Designing an antibody Fv against a Providencia YbaY family lipoprotein

The target, a YbaY family lipoprotein from Providencia: MSYFTHTPAYNINGNIYSHSYDIPENSTITLSLTSIQQNENNAKSNLDYSFKTKSAGRSIAFTVALPEEFQSKRYTLGMSARIEKDGELIMMSNKLSPIPENMSEVVLLL

The starting Fv, with heavy chain (HC) and light chain (LC) each numbered sequentially: VH: EVQLVESGGGLVQPGGSLRLSCAASGFTISSPYIHWVRQAPGKGLEWVASILSGYGVIYYADSVKGRFTISADTSKNTAYLQMNSLRAEDTAVYYCARSGKGHSSLSFSYWGQGTLVTVSS VL: DIQMTQSPSSLSASVGDRVTITCRASQSVFHYLAWYQQKPGKAPKLLIYSADKLESGVPSRFSGSRSGTDFTLTISSLQPEDFATYYCQQTHLFLLTFGQGTKVEIK

This is the structural model for those sequences.
Amino acid sequence: MSYFTHTPAYNINGNIYSHSYDIPENSTITLSLTSIQQNENNAKSNLDYSFKTKSAGRSIAFTVALPEEFQSKRYTLGMSARIEKDGELIMMSNKLSPIPENMSEVVLLL
Amino acid sequence: EVQLVESGGGLVQPGGSLRLSCAASGFTISSPYIHWVRQAPGKGLEWVASILSGYGVIYYADSVKGRFTISADTSKNTAYLQMNSLRAEDTAVYYCARSGKGHSSLSFSYWGQGTLVTVSS
Amino acid sequence: DIQMTQSPSSLSASVGDRVTITCRASQSVFHYLAWYQQKPGKAPKLLIYSADKLESGVPSRFSGSRSGTDFTLTISSLQPEDFATYYCQQTHLFLLTFGQGTKVEIK
């Protein structure tokens, strides 16, 4: 039994923080990811991830898988988040956040 | 049926003040973002301010920050735009708008009819 | 601020023509882009949200598309009631911003 070879799974790990109030339970979080080329009009495809909160809180941890087509080291990745409750948008990122090369400790500030 | 009705527009001198109202029906005003958008005569649309009053979230365009105040009164189901230190370039039709339910996009599905503000000597 | 550059500023077209209007964002706005129609003396009307989703009650001849930071509104067969000014708006980040508008006139 061995792990002979496989394409490494890249995951983006991070937290969503709300400055002012708890993110409600049973909220829908949408994370949006894009690859960006520096100083070029070169935005490529984007990818959305969606999940629901199970409890209220100021901080929500996330881990999402990065598909192989987004794993180019020649482009920066950017991410933002939005939160809906009962079909109404209630929170959104204050900027498009660059993702560090190690794809860990991403901070999305709402 | 969702409706937004603006009122309070009129003629005012530079340096003056005016309070616009956006009366809402068919929904609770604290649930969605409410927006003010203005359009100077013959010009395009300009976003002015937004409020999500259920969460105390407020944003202003740079051109009005410090002079305009957006607010809402849930008991009257009405949003307001208090406009102080008015200038000639504030002359416009002012619309209130709200985002559509189920839209994560923050698109403005509902608009009022607009109210005209004229700032002139 | 995210700037939205619309082109053309105006165009002339005949009933039945395919009309294409473009809007470019100064940075990624993902799919958070709306298109509005405005007729003289009236409030704007939402046509397209999320770049390519048709608002309820809007005719299917209207469509939106995205390629990176370039967005397109297409009217597949222009009707007499479609002569109006069209605006794009990015809704990704405050401060929200509109394009400067495209006036579609009868030829």

All structures and effects here are computed predictions, and real binding may differ.

1. What happens with threonine in place of LC Tyr32 and methionine in place of LC Phe94? The tyrosine hydrogen-bonds to target Ser32 and leans on Arg82, while the phenylalanine covers target Met92. The predicted effect is negative. Met94 keeps that contact and adds others, but Thr32 hardly reaches Arg82, so the missing tyrosine ring is a plausible cause.

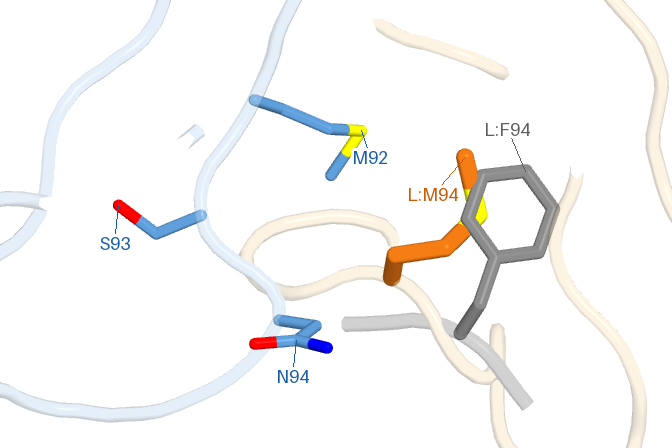
Methionine in place of LC Phe94, with the old side chain gray, the new one orange and target Met92, Ser93 and Asn94 blue. Throughout, dashed lines are the polar contacts of just the one model drawn; the text follows the consensus of the predictions, so the two can differ.

2. How about arginine in place of HC Lys101, leucine in place of LC Ser28 and aspartate in place of LC Tyr32? The old residues respectively touch target Gly87, graze Thr34 and Leu96, and engage Ser32 and Arg82. A strongly negative effect is predicted. Arg101 forms a salt bridge with target Glu88, but neither new LC residue holds a contact, and LC Thr91 loses its bond to Arg82, suggesting a loosened light chain grip.

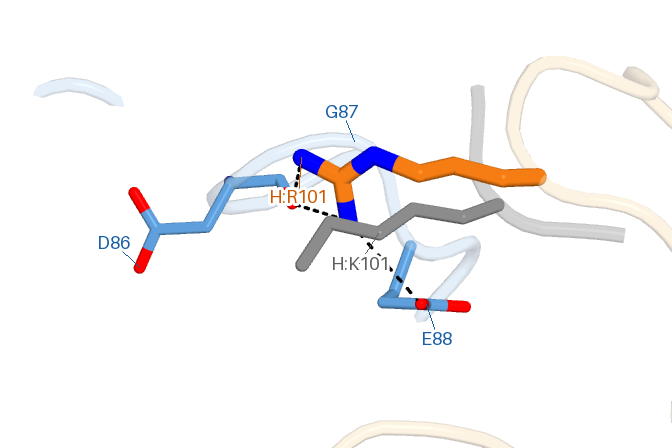
Arginine in place of HC Lys101, with target Asp86, Gly87 and Glu88.

3. What if aspartate in place of LC Tyr32, the neighbor of target Arg82, comes with tyrosine in place of LC Phe30? The phenylalanine lies across target Ser32, Leu33, Thr34, Asn46 and Leu96. The predicted effect is sharply negative. The binder shifts, Asp32 pairs with Arg82 and Tyr30 bonds to target Asp48. These polar links apparently cannot replace the original ring packing.

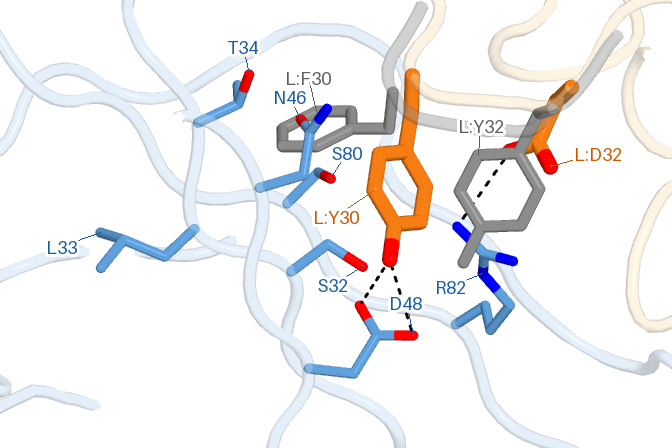
Tyrosine in place of LC Phe30 and aspartate in place of LC Tyr32, with target Ser32, Asn46, Asp48 and Arg82.

4. How do lysine in place of LC Phe30 and glutamine in place of LC Leu93 fare? Phe30 covers the patch around target Thr34, and Leu93 rests against target Asn94 and Lys95. The prediction is very negative. Lys30 finds target Asp48, but both packing patches are lost and the binder moves. An exposed salt bridge competes with water and probably repays little of that loss.

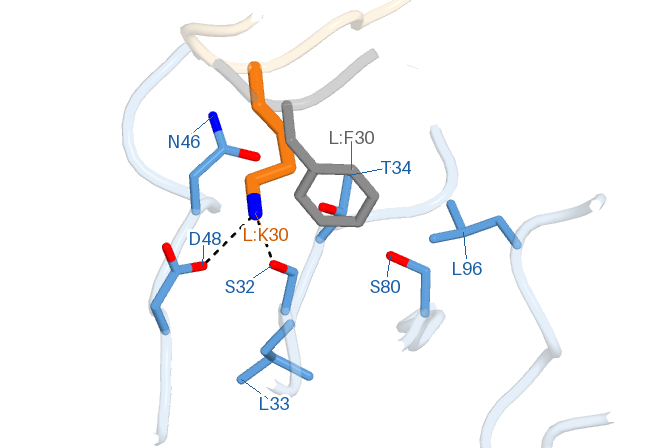
Lysine in place of LC Phe30, with target Thr34, Asn46 and Asp48.

5. What follows from arginine in place of both HC His103 and HC Ser104, plus histidine in place of LC Leu93? His103 skims target Glu84 and Gly87, Ser104 bonds to Arg82 and Glu84, and Leu93 meets Asn94 and Lys95. Here the predicted effect is negative. In a shifted pose, His93 touches target Met92 and neither arginine keeps a steady contact. Position 104 may be ill suited to a long, positive side chain beside target Arg82.

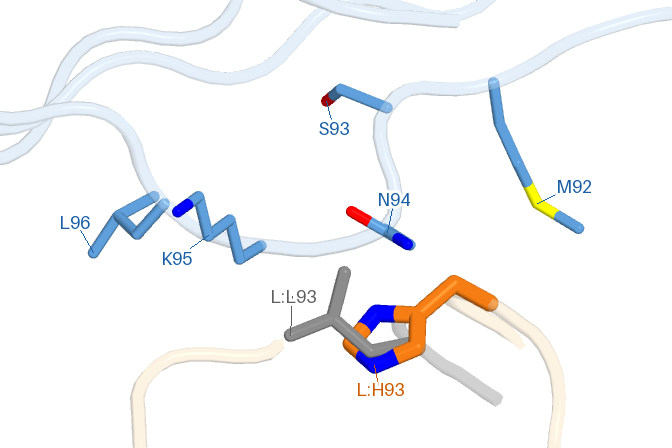
Histidine in place of LC Leu93, with target Met92, Asn94 and Lys95.

6. What about threonine in place of HC Arg98 and arginine in place of LC Phe30? Arg98 forms a salt bridge with target Glu88, and Phe30 spans the patch around Thr34. The prediction comes out negative. Arg30 bonds to target Leu33, Thr34 and Asp48, but the binder moves and HC contacts with Gly87, Glu88 and Leu89 vanish. Gains on one side seem to cost the other.

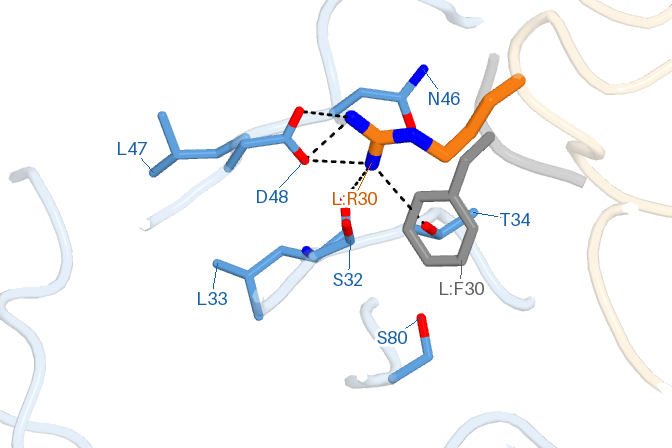
Arginine in place of LC Phe30, with target Leu33, Thr34 and Asp48.

7. What does glutamine in place of both LC Ser28 and LC His92 do, alongside tyrosine in place of LC Phe30? Ser28 only brushes the target, Phe30 covers the Thr34 patch, and His92 bonds to target Ser80 and Arg82. A large negative effect is predicted. Gln28 has no steady partner, Tyr30 retains just Thr34 and Leu96, and Gln92 loses the histidine's bonds. The thinner interface is the likely reason.

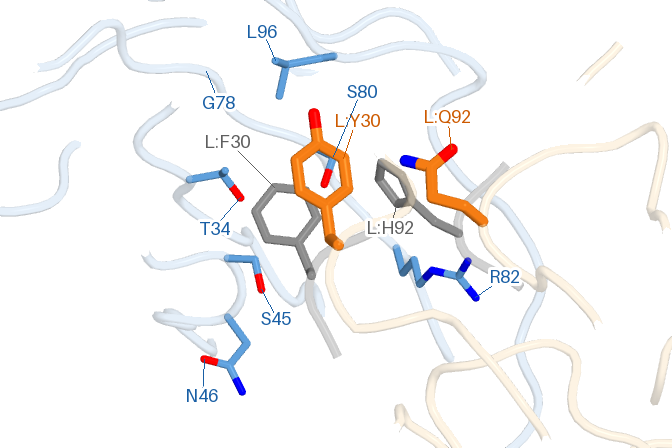
Tyrosine in place of LC Phe30 and glutamine in place of LC His92, with target Thr34, Ser80, Arg82 and Leu96.

8. How does the template take leucine in place of HC Tyr33 and tryptophan in place of HC Ser105? Tyr33 sits against target Leu89, and the backbone of Ser105 bonds to Arg82. The predicted effect is heavily negative. Leu33 still meets Leu89, while Trp105 lies against Arg82 without the bond. Nearby HC links to target Glu84 and Gly87 fade, perhaps because the bulky ring disturbs the loop.

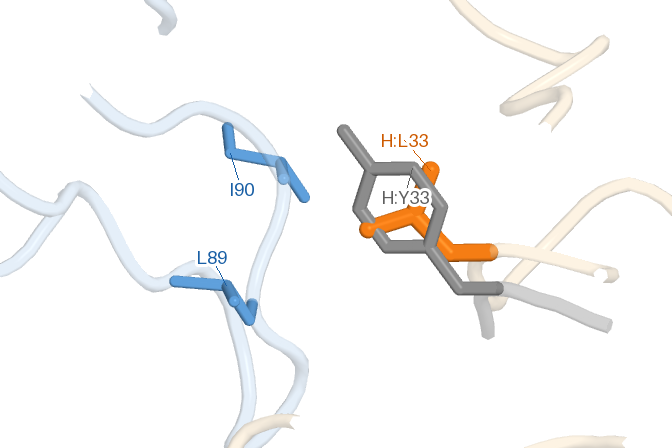
Leucine in place of HC Tyr33, with target Leu89 and Ile90.

9. What comes of asparagine in place of HC Leu52 and aspartate in place of HC Ser105? Leu52 presses on target Ile90, and Ser105 bonds to Arg82. The predicted effect is positive, and this variant becomes the template. Both new residues touch the target only lightly, so their contacts do not explain the gain. Asp105 may complement the charge of Arg82, and HC Tyr33 now reaches Ile90.

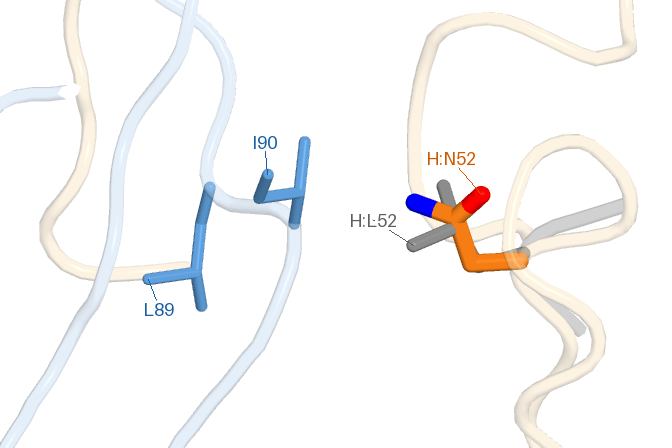
Asparagine in place of HC Leu52, with target Leu89 and Ile90.

10. What happens with phenylalanine in place of HC Tyr33, alanine in place of HC Ser104 and methionine in place of LC Leu93? Tyr33 covers target Leu89 and Ile90 and bonds to the latter's backbone, Ser104 bonds to Glu84, and Leu93 lines Ser93 through Lys95. The predicted effect is about neutral, so the template stays. Both hydrogen bonds go, while Ala104 bonds to Arg82 through its backbone and Met93 extends to Ser80 and Leu96, possibly balancing the losses.

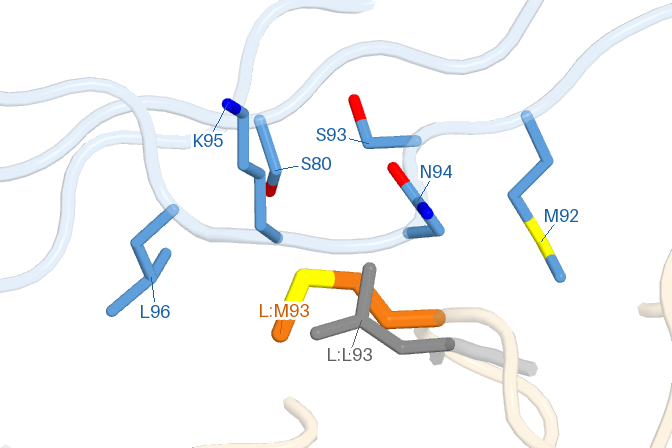
Methionine in place of LC Leu93, with target Ser80, Ser93, Lys95 and Leu96.

11. And if phenylalanine in place of HC Tyr33 and methionine in place of LC Leu93 are joined by leucine in place of HC Asn52? The first two sites contact target Leu89 and Ile90 and Ser93 through Lys95, while Asn52 grazes Leu89 and Ile90. The prediction is strongly negative. Leu52 regains Ile90, but HC Tyr55 loses target Met91. Comparison with variant 10 points toward Leu52, although position 104 also differs.

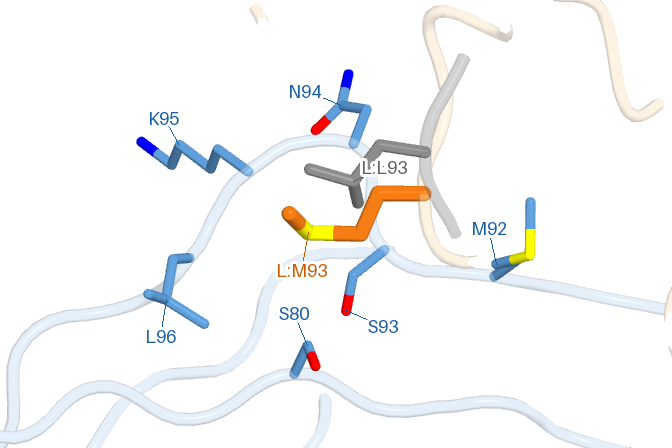
Methionine in place of LC Leu93, with target Ser93, Asn94, Lys95 and Leu96.

12. How about leucine in place of HC Ser53, arginine in place of HC His103 and methionine in place of LC Leu93? Ser53 has no steady contact, His103 skims target Gly87, and Leu93 lines Ser93 through Lys95. A positive effect is predicted, and all three changes enter the template. Met93 reaches target Ser80 and Leu96, while Leu53 and Arg103 make only glancing contact. New HC backbone bonds to target Ser20, Gly87 and Glu88 suggest better seated loops.

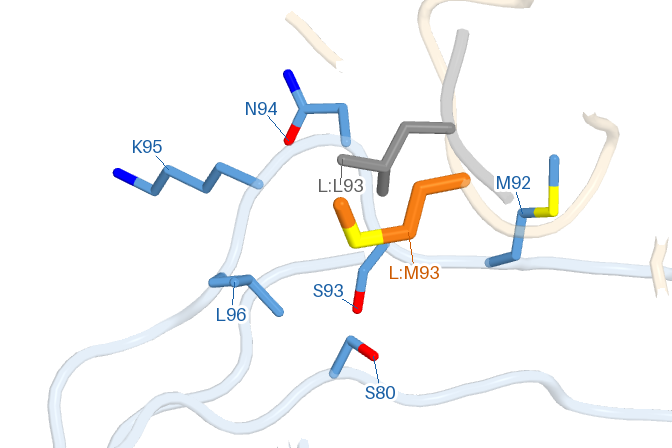
Methionine in place of LC Leu93, beside target Ser80, Ser93, Lys95 and Leu96.

13. What results from leucine in place of HC Gly56, glutamine in place of HC Ser104 and serine in place of LC Met93? Gly56 brushes target Ser20 and Tyr21, Ser104 bonds to Arg82, Glu84 and Gly87, and Met93 stretches between Ser80 and Leu96. The predicted effect is markedly negative. The binder shifts, with Leu56 on Tyr21 and Gln104 reaching target Thr30 but leaving Gly87. LC Ser93 meets only Asn94 and seems too short to fill the methionine's space.

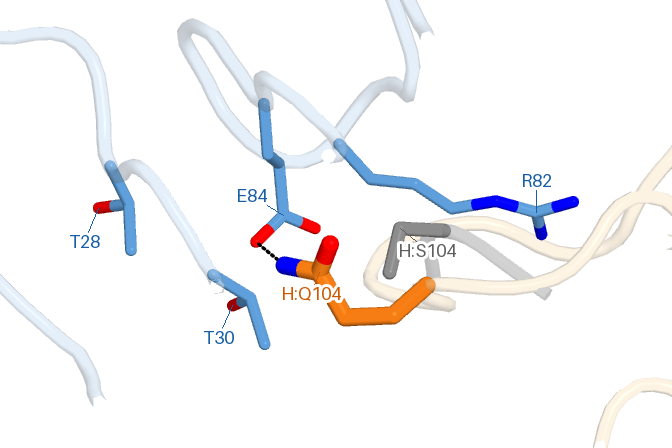
Glutamine in place of HC Ser104, with the old binder laid onto the new pose, beside target Thr30, Arg82 and Glu84.

14. What about tryptophan in place of HC Tyr33 and leucine in place of LC His92? Tyr33 holds target Leu89 and Ile90, and His92 bonds to Ser80 and Arg82. The prediction turns out very negative. Trp33 loses Leu89 and the bond to Ile90, and Leu92 keeps only its backbone bond to Arg82. Both sites probably benefit from precisely placed polar groups.

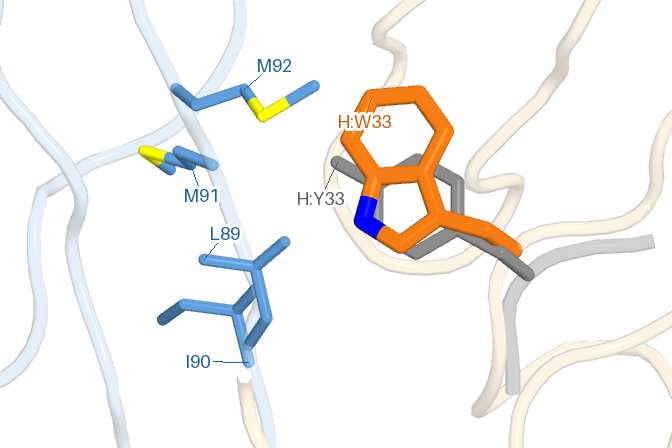
Tryptophan in place of HC Tyr33, with target Leu89 and Ile90.

15. How do tyrosine in place of HC Arg103 and phenylalanine in place of LC Tyr32 compare? Arg103 skims target Gly87 through Leu89, and Tyr32 both touches and bonds to Arg82. The effect is predicted to be negative. Phe32 keeps the packing without the bond, Tyr103 stays peripheral, and HC backbone bonds to target Ser20, Gly87 and Glu88 disappear. Either the missing hydroxyl or unsettled loops could be responsible.

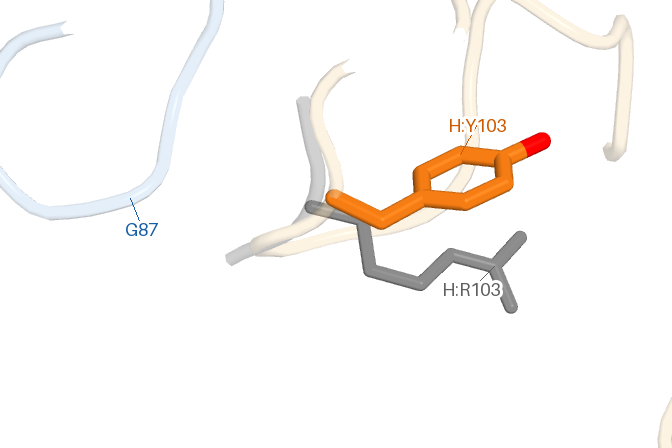
Tyrosine in place of HC Arg103, with target Gly87.

16. What follows from proline in place of HC Ser104, phenylalanine in place of HC Leu106 and valine in place of LC Leu96? Ser104 bonds to target Arg82, Glu84 and Gly87, Leu106 contacts Leu89 and Met92, and LC Leu96 grazes Met92. The predicted effect is large and negative. Phe106 and Val96 keep the same partners, but Pro104 loses the Glu84 and Gly87 bonds, plausibly because proline has neither a hydroxyl nor a backbone NH.

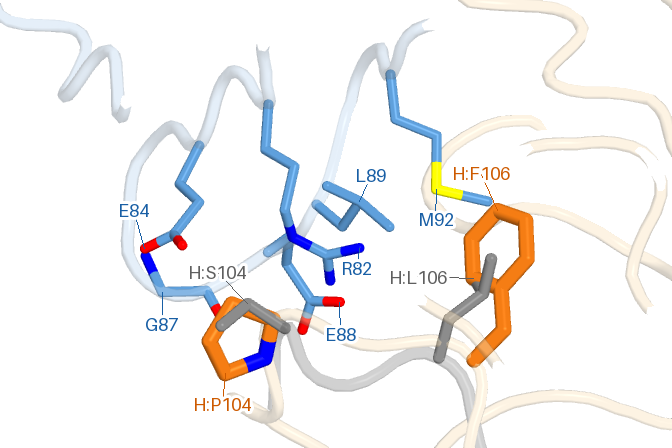
Proline in place of HC Ser104 and phenylalanine in place of HC Leu106, with target Arg82, Glu84, Gly87, Leu89 and Met92.

17. What do serine in place of HC Val57 and tyrosine in place of LC Phe94 bring? Val57 brushes target Ser20, Ile90 and Met91, while Phe94 lies along Met92 through Asn94. A negative effect is predicted. Tyr94 preserves those contacts and Ser57 remains marginal, but HC Tyr33 loses Ile90 and HC Tyr55 loses Met91. The valine may help support these neighbors.

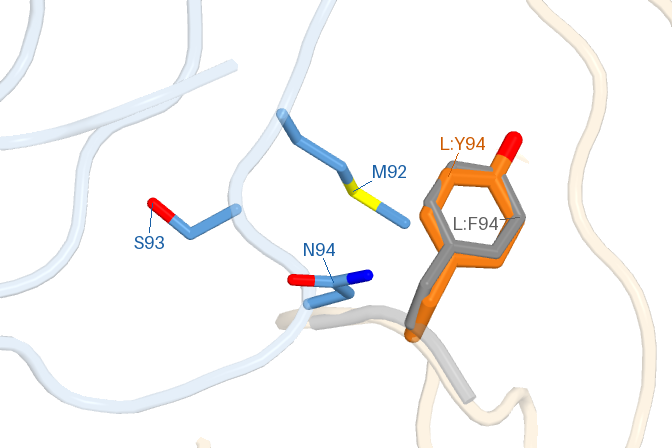
Tyrosine in place of LC Phe94, with target Met92, Ser93 and Asn94.

Variant 12 is the best overall, predicted to be far better than the start and with a confidently modelled interface. It carries HC Asn52, Leu53, Arg103 and Asp105 and LC Met93: VH: EVQLVESGGGLVQPGGSLRLSCAASGFTISSPYIHWVRQAPGKGLEWVASINLGYGVIYYADSVKGRFTISADTSKNTAYLQMNSLRAEDTAVYYCARSGKGRSDLSFSYWGQGTLVTVSS VL: DIQMTQSPSSLSASVGDRVTITCRASQSVFHYLAWYQQKPGKAPKLLIYSADKLESGVPSRFSGSRSGTDFTLTISSLQPEDFATYYCQQTHMFLLTFGQGTKVEIK

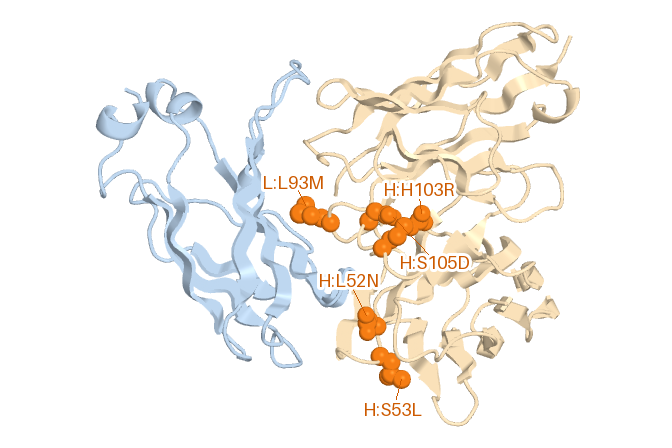
The whole final complex, with the target pale blue, the binder pale orange and side chains that differ from the start as orange spheres.

What does this target want? No change was tested alone, so the lessons are inferences. On the LC, the predictions favor Phe30 against the face around target Ser32 and Asn46, tyrosine at 32 for packing and bonding to Arg82, and His92 for its bond to Ser80. Position 93 suits a long nonpolar side chain such as methionine, reaching target Ser80 and Leu96, with Phe94 covering Met92.

On the HC, they favor Tyr33, Tyr55 and Leu106 over the hydrophobic stretch from target Leu89 to Met92, with asparagine rather than leucine at 52. Position 104 suits a small residue, such as serine, that leaves the backbone free to bond to target Arg82 and Gly87. They disfavor trading LC Phe30 or Tyr32 for charged residues, even when a salt bridge forms, and putting long side chains or proline at HC 104 or tryptophan at HC 105.